Q: A phenylalanine stands out near the end of a largely hydrophobic helix in this site. It belongs to the target, a bacterial acyltransferase, and the binder is a 66-residue minibinder.

Target sequence: MYTIQYYSIKIVGKIAAYFGGNRKEIINNFFRKCGVKIGKNATICCNMLSSEPYLINIGDNVTISNDVQIITHDNSIIKITKGEKTDIFGEVVIGNNCFIGARSIIMYGVTLTNNIIVAAGSVVTKSFYEPYTIIGGNPAKKIGSWDAFFAKNQYYAHNVKGFSYNQKRDLLSDKSKIIGNK

Starting binder: SEFEGMSLEEQYEQAKEELRQAYKAIRKKIKKSGGNSEALLAKLKAAYEDAKEELKEAFEAVKRQQ

Backbone model:
Amino acid sequence: MYTIQYYSIKIVGKIAAYFGGNRKEIINNFFRKCGVKIGKNATICCNMLSSEPYLINIGDNVTISNDVQIITHDNSIIKITKGEKTDIFGEVVIGNNCFIGARSIIMYGVTLTNNIIVAAGSVVTKSFYEPYTIIGGNPAKKIGSWDAFFAKNQYYAHNVKGFSYNQKRDLLSDKSKIIGNK
Amino acid sequence: SEFEGMSLEEQYEQAKEELRQAYKAIRKKIKKSGGNSEALLAKLKAAYEDAKEELKEAFEAVKRQQ
Repeated sequence: MYTIQYYSIKIVGKIAAYFGGNRKEIINNFFRKCGVKIGKNATICCNMLSSEPYLINIGDNVTISNDVQIITHDNSIIKITKGEKTDIFGEVVIGNNCFIGARSIIMYGVTLTNNIIVAAGSVVTKSFYEPYTIIGGNPAKKIGSWDAFFAKNQYYAHNVKGFSYNQKRDLLSDKSKIIGNK
Repeated sequence: SEFEGMSLEEQYEQAKEELRQAYKAIRKKIKKSGGNSEALLAKLKAAYEDAKEELKEAFEAVKRQQ
């Protein structure tokens, strides 16, 4: 959906960022022009457009990683009804401060409350209303909490905001700073 | 949305115009800053020329899928 326009806006964002512009907001404004409702400070790393972008509601401070698919319709009903009905439709609502992991699929009719992490590669087929949880799998289920995840991993957490490629590489050359074999 | 119903060629022409307008807006900001703008303007012009070529290649790739 709008592949040429999305590619163009990524180029615009890249150029603008090099000269001090706000790449994130340029991309977000593109999606708003397409009909998506997006709150403040969203980070959207892929072309998330569906055929019904006006059914997509994104809260504040949401991160949508690469290769995420947001599904707002289901055409499979056409087979059941022999063409008499073509589609089922549903909204997708992603609450504030959610993180949608790479290659996840969010199905029509799904609402995620505030403060949910969706693990990479998940297929979210139902709504989740418990904040500060981690969901994952296909179909996605609760697999953890934010507190437990931090407690387990806190010694590997770093602030690299503003680091150059080389600064980050130098930090991570210390093997104690990274997760080893899992 | 404002893009609904456009042909692939119309989408490409719209995208080129949006890129040109972005270039002009950034150029205006650099000129307003006043300082060492000549070097920055040269870098911007080069980036814009490269961006035009990237967009053309993307269009041709999508067109080949038609």

How do they meet?

A: The binder lays two helices along the target's Thr3 to Phe19, the phenylalanine you mention, while its opening loop lies near target Tyr2, Lys33 and Cys34. All structures and binding effects here are computed, not measured.

Q: The first step changes binder Ser7, a loop residue with no lasting target contact, to Thr. In which direction does that push binding?

A: Nowhere; predicted binding stays about level. Thr7 also stays clear of the target, so its extra methyl probably has nothing to engage. The starting binder remains the working design.

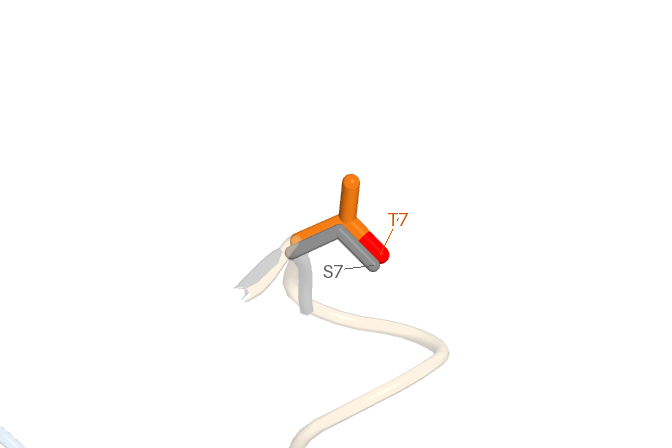
Binder Ser7 to Thr, with the old side chain gray and the new one orange; target residues, blue in close-ups, are too distant to appear here. Dashes in these pictures mark polar contacts in a single prediction; the description keeps to bonds found in a majority of the models.

Q: Binder Ile26 rests against target Ile15, Ala16 and Phe19, and binder Glu54 forms a salt bridge with target Lys14. Does changing Ile26 to Ala and Glu54 to Asp make the binder less effective?

A: Yes, far less effective in the prediction, so neither is kept. No reliable bound structure emerges to show new contacts. Alanine may leave a hydrophobic gap and aspartate may lack reach, but their effects cannot be separated.

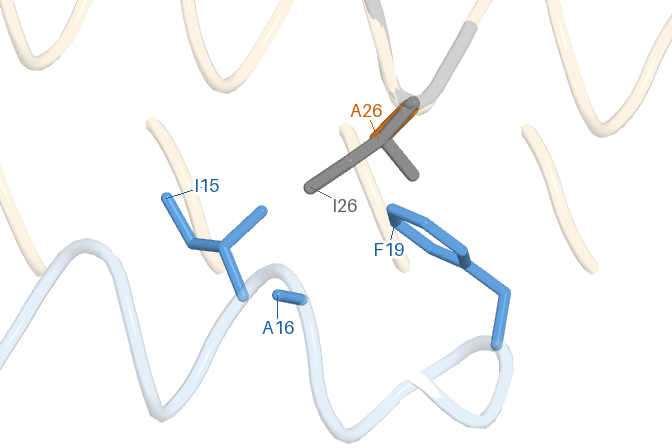
Binder Ile26 to Ala, with target Ile15, Ala16 and Phe19.

Q: Binder Glu4 has a backbone hydrogen bond to target Tyr2. Does Glu4 to Leu, along with the salt-bridging Glu54 to Thr, make the binder stick better?

A: No, predicted binding is worse, and the pair is dropped. The binder's placement becomes uncertain. Threonine cannot pair charges with target Lys14, though the loop edit could also contribute.

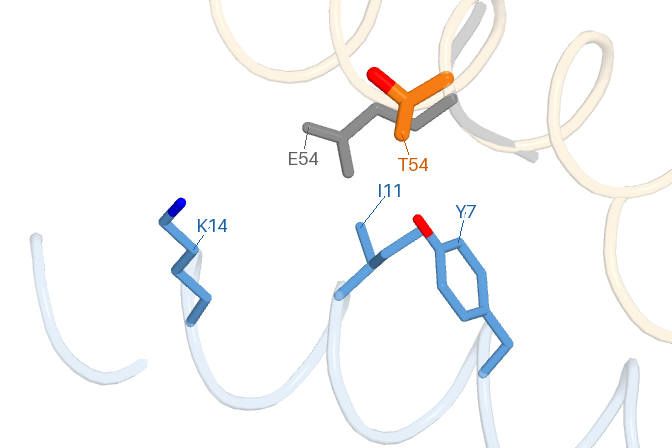
Binder Glu54 to Thr, with target Tyr7, Ile11 and Lys14.

Q: Binder Tyr12, in the first helix, only grazes target Ile4. Would Tyr12 to Ile be worth keeping?

A: No, computed binding declines sharply, with no dependable docking. So faint a contact does not explain the loss. Perhaps the ring supports the binder's own fold, or beta-branched isoleucine suits the helix poorly.

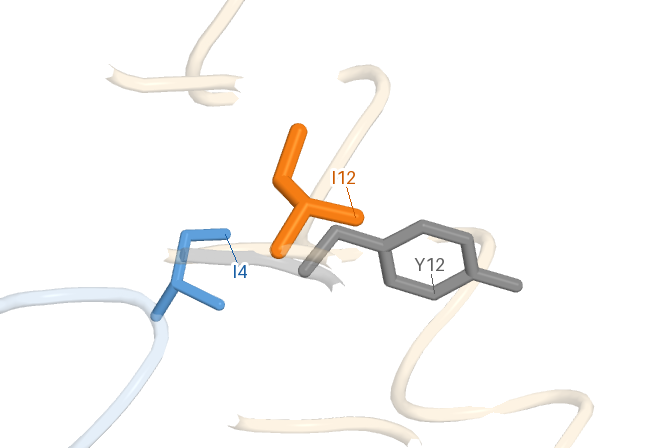
Binder Tyr12 to Ile, with target Ile4.

Q: What's the verdict on binder Tyr12 to Phe together with Leu44 to Ser? That leucine, in the second helix, leans on target Phe19.

A: Unfavorable: much weaker predicted binding, so both are set aside. The model cannot place this binder with confidence. A small polar serine would plausibly cover Phe19 poorly, but losing the tyrosine hydroxyl may matter too.

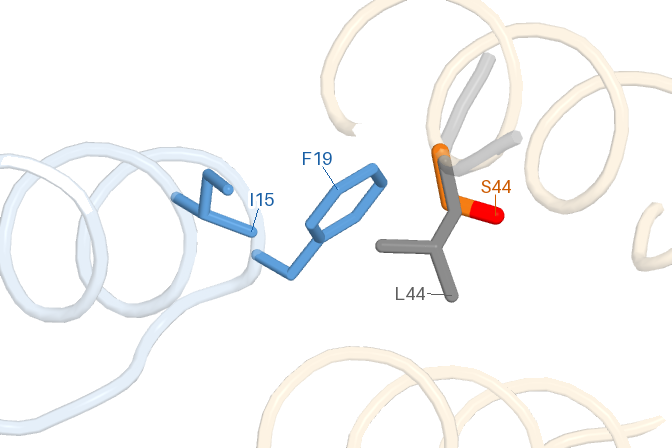
Binder Leu44 to Ser, with target Ile15 and Phe19.

Q: Binder Phe3 nestles among target Tyr2, Gln5, Phe30 and Cys34. Which way does binding move with Phe3 to Met plus Leu44 to Phe, beside target Phe19?

A: Steeply downward, as modelled, and the working design is unchanged. There is no trustworthy arrangement to inspect. Both replacements are hydrophobic, which suggests that shape matters at one or both positions.

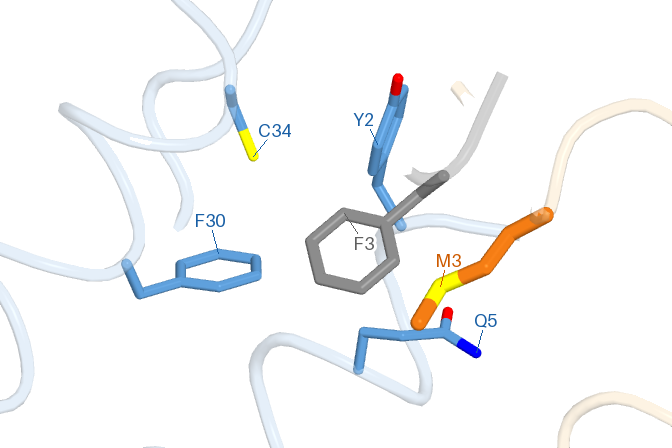
Binder Phe3 to Met, with target Tyr2, Gln5, Phe30 and Cys34.

Q: Binder Ser1 hydrogen-bonds to target Tyr2 and touches Cys34. Is the binder less effective with Ser1 to Ile and, over the target's Ile15, Ala16 and Phe19, binder Ile26 to Phe?

A: Yes, it is predicted to be less effective, and neither edit stays. Its bound position is unresolved. The ring may crowd a patch that isoleucine fits, while Ile1 gives up a hydroxyl; either could be responsible.

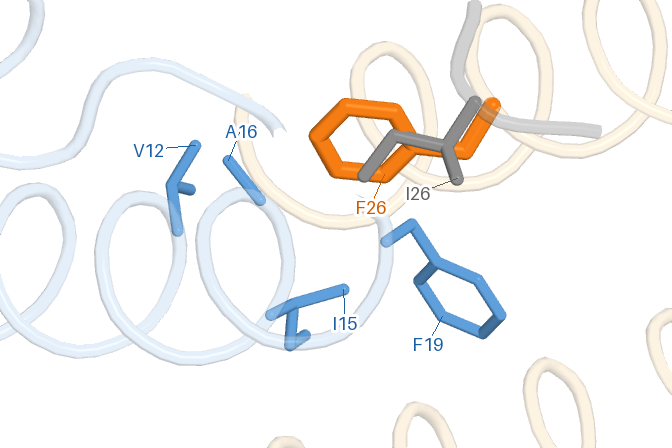
Binder Ile26 to Phe, with target Val12, Ile15, Ala16 and Phe19.

Q: Binder Ala58, in the second helix, touches target Tyr7. Does Ala58 to Phe make the binder stick better?

A: Yes, it improves predicted binding and joins the working design. Phe58 reaches target Thr3 and Ile4 as well as Tyr7, probably covering surface that alanine leaves open. Binder Glu54 trades its Lys14 salt bridge for a hydrogen bond to target Tyr7, and target Ile4 gains contact with binder Gln11 while losing binder Val62.

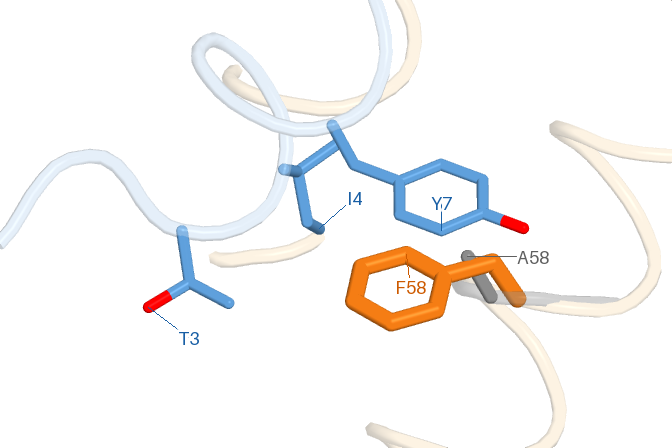
Binder Ala58 to Phe, with target Thr3, Ile4 and Tyr7.

Q: In the binder's first helix, Gln11 now lies against target Ile4 and Gln5, and binder Gln14 hydrogen-bonds to that Gln5. Would Gln11 to Ser with Gln14 to Asp be worth adopting?

A: Not especially; computed binding barely changes, and both glutamines stay. Ser11 still touches Ile4 and hydrogen-bonds to Gln5, which Asp14 only brushes. Binder Ala15 gains contact with target Ile4, and binder Glu18 forms a salt bridge with target Lys33. Gains and losses seem to cancel.

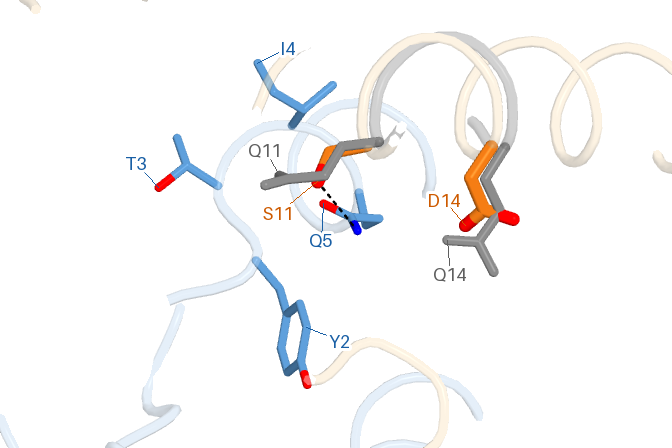
Binder Gln11 to Ser and Gln14 to Asp, with target Tyr2, Thr3, Ile4 and Gln5.

Q: Binder Ala15 has a backbone hydrogen bond to target Ser8, while binder Glu54 bonds to target Tyr7 and lies along Tyr7 and Ile11. What's the verdict on Ala15 to His with Glu54 to Ile?

A: Unfavorable: expected binding is much weaker, and both are discarded. No clear binding mode appears. Histidine may be too bulky where the helices approach closely, and isoleucine cannot make glutamate's side-chain hydrogen bond.

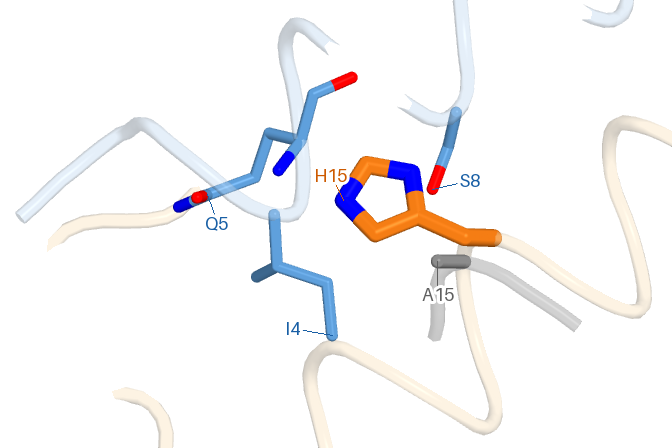
Binder Ala15 to His, with target Ile4, Gln5 and Ser8.

Q: In which direction does binder Gln14 to Arg push binding, given the glutamine's hydrogen bond to target Gln5?

A: Neither way; the prediction stays put, as does the working design. Arg14 hardly reaches Gln5. Together with the aspartate variant, this suggests that the bond is dispensable.

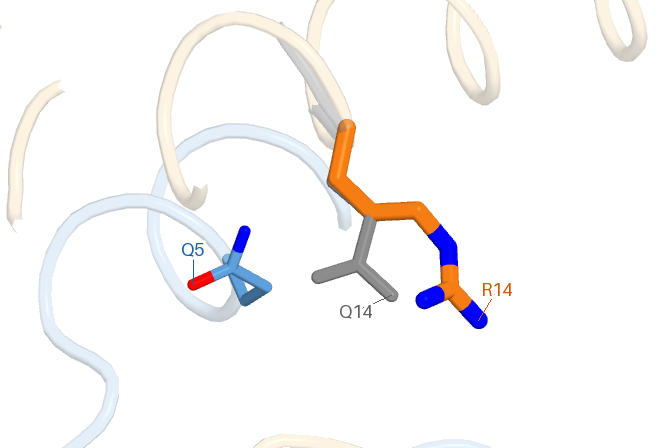
Binder Gln14 to Arg, with target Gln5.

Q: In the working design, loop residues Glu2 and Phe3 no longer hold steady contact with the target. Do Glu2 to Pro and Phe3 to Tyr render the binder less effective?

A: No, it is predicted to be more effective, and both carry forward. Pro2 meets target Lys33. Tyr3 hydrogen-bonds to that lysine and settles among target Tyr2, Gln5, Phe30, Lys33 and Cys34, while binder Gln11 leaves target Ile4. Proline may stiffen the loop and the hydroxyl may tether it, but neither earns the credit alone.

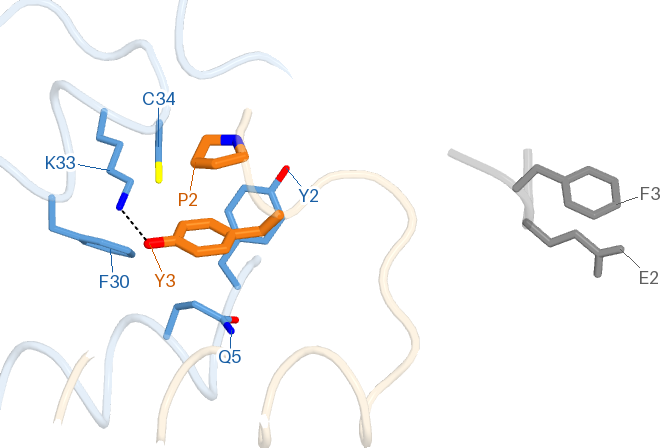
Binder Glu2 to Pro and Phe3 to Tyr, the old binder laid onto the new pose, with target Tyr2, Gln5, Phe30, Lys33 and Cys34.

Q: Binder Gln11 still rests on target Gln5 and has a backbone hydrogen bond to it. Does Gln11 to Ile make the binder stick better?

A: No, modelled binding is far worse, so glutamine stays. The complex is too uncertain to read. Since serine is tolerated here alongside Asp14, the likelier problem is lost polarity or beta-branching rather than lost length.

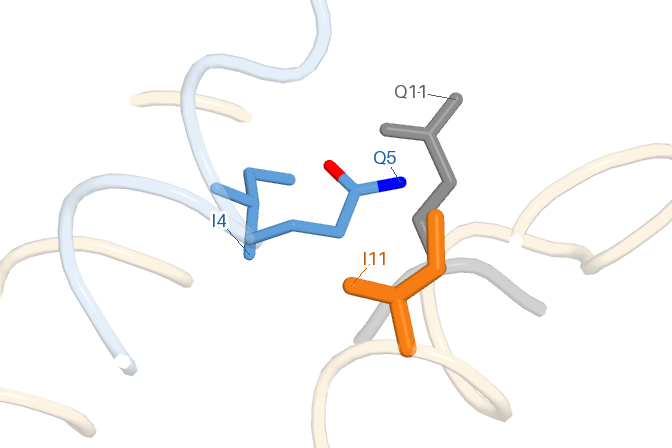
Binder Gln11 to Ile, with target Ile4 and Gln5.

Q: Binder Tyr3 sits in the patch around target Phe30 and bonds to Lys33. If Tyr3 to Ser were adopted, would it be worth keeping?

A: Not especially; predicted binding barely moves, and Tyr3 remains. Ser3 has no stable target contact, and binder Ser1 and Pro2 release target Tyr2 and Lys33, respectively. Binder Gln11 may compensate, hydrogen-bonding to the backbone of target Thr3 and Ile4 and touching Ile4 again. The loop's contacts look replaceable in this setting.

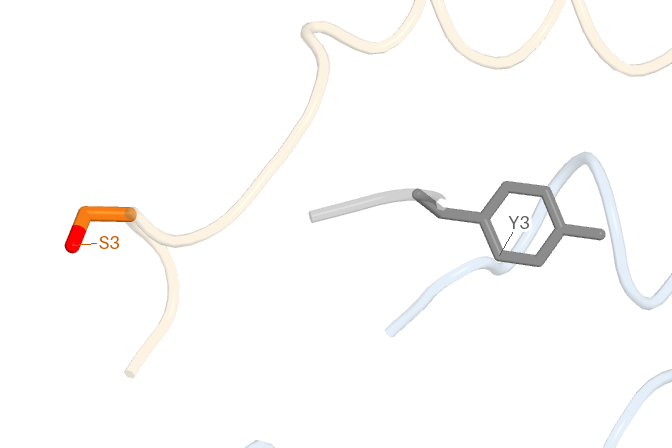
Binder Tyr3 to Ser, the old binder laid onto the new pose, with no target residue near enough to draw.

Q: Binder Glu4 hydrogen-bonds to target Tyr2, and binder Leu8, in the first helix, presses on target Ile4. What's the verdict on Glu4 to Arg with Leu8 to Phe?

A: Unfavorable: weaker computed binding, so neither is retained. Arg4 only skims Tyr2. Phe8 still meets Ile4, now joined by binder Tyr12 and Leu55, but binder Tyr3 and Gln11 lose their hydrogen bonds to target Lys33 and Gln5. The added packing apparently fails to repay the lost polar contacts.

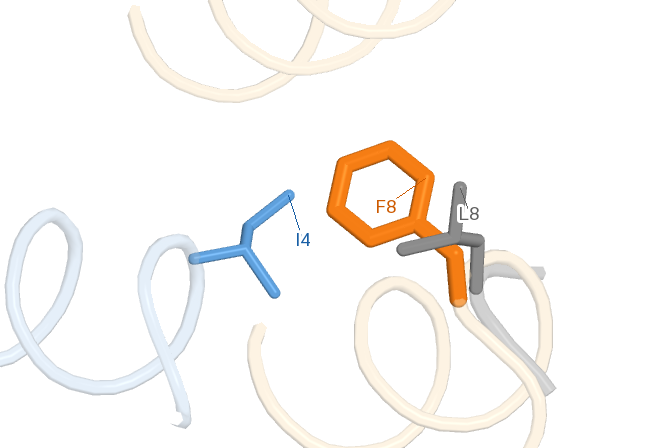
Binder Leu8 to Phe, with target Ile4.

Q: On the binder's second helix, Ala47 touches target Ile15, and Phe59 touches target Ile4. In which direction do Ala47 to Met and Phe59 to Tyr push binding?

A: Upward in the prediction, and both enter the working design. Met47 spans target Ile15, Tyr18 and Phe19, while Tyr59 keeps the Ile4 contact. A flexible hydrophobic chain fitting against those rings is a plausible reason, though the tyrosine's share is not isolated.

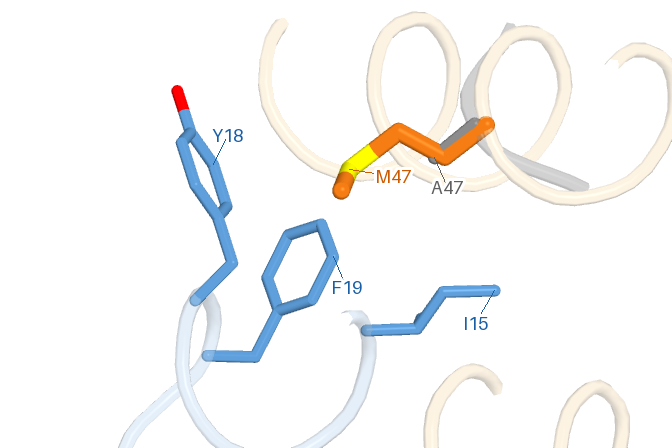
Binder Ala47 to Met, with target Ile15, Tyr18 and Phe19.

Q: Which design comes out best overall?

A: The one carrying Glu2 to Pro, Phe3 to Tyr, Ala47 to Met, Ala58 to Phe and Phe59 to Tyr. It is predicted to bind far better than the start, with a confidently modelled interface.

Final binder: SPYEGMSLEEQYEQAKEELRQAYKAIRKKIKKSGGNSEALLAKLKAMYEDAKEELKEFYEAVKRQQ

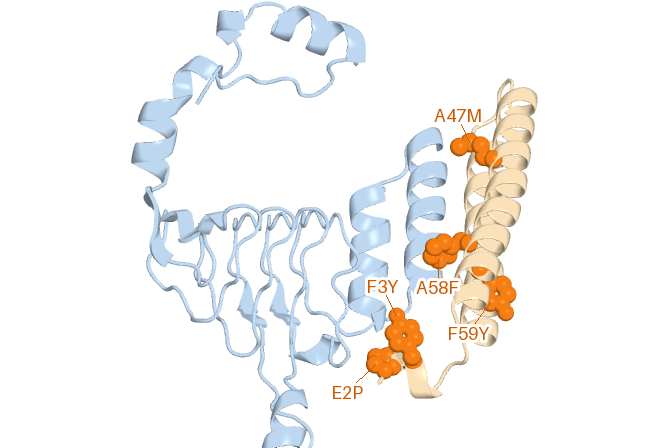
The whole final complex, target pale blue and binder pale orange, with side chains that differ from the start as orange spheres.

Q: So what does this target want from a binder?

A: The predictions favor hydrophobic cover at both ends of the target helix. Around target Ile4 and Tyr7, that means an aromatic ring at binder position 58, the only gain traced to a single edit, alongside Leu8 and Tyr59. Around target Phe19, it means aliphatic binder residues Ile26, Ile30, Leu40 and Leu44, with the long, flexible Met47.

They also favor a polar side chain at binder position 11 and keeping Tyr12. A small Ala15 and the polar reach of Glu54 look useful, though that evidence comes from paired edits. Pro2 with Tyr3 is favored, yet Ser3 then does about as well, and positions 7 and 14 tolerate the changes tried.

The predictions argue against isoleucine at binder positions 11 and 12. More tentatively, since those edits come in pairs, they argue against replacing Glu4 or Glu54, enlarging Ala15, and either shrinking Ile26 and Leu44 or swapping them for rings.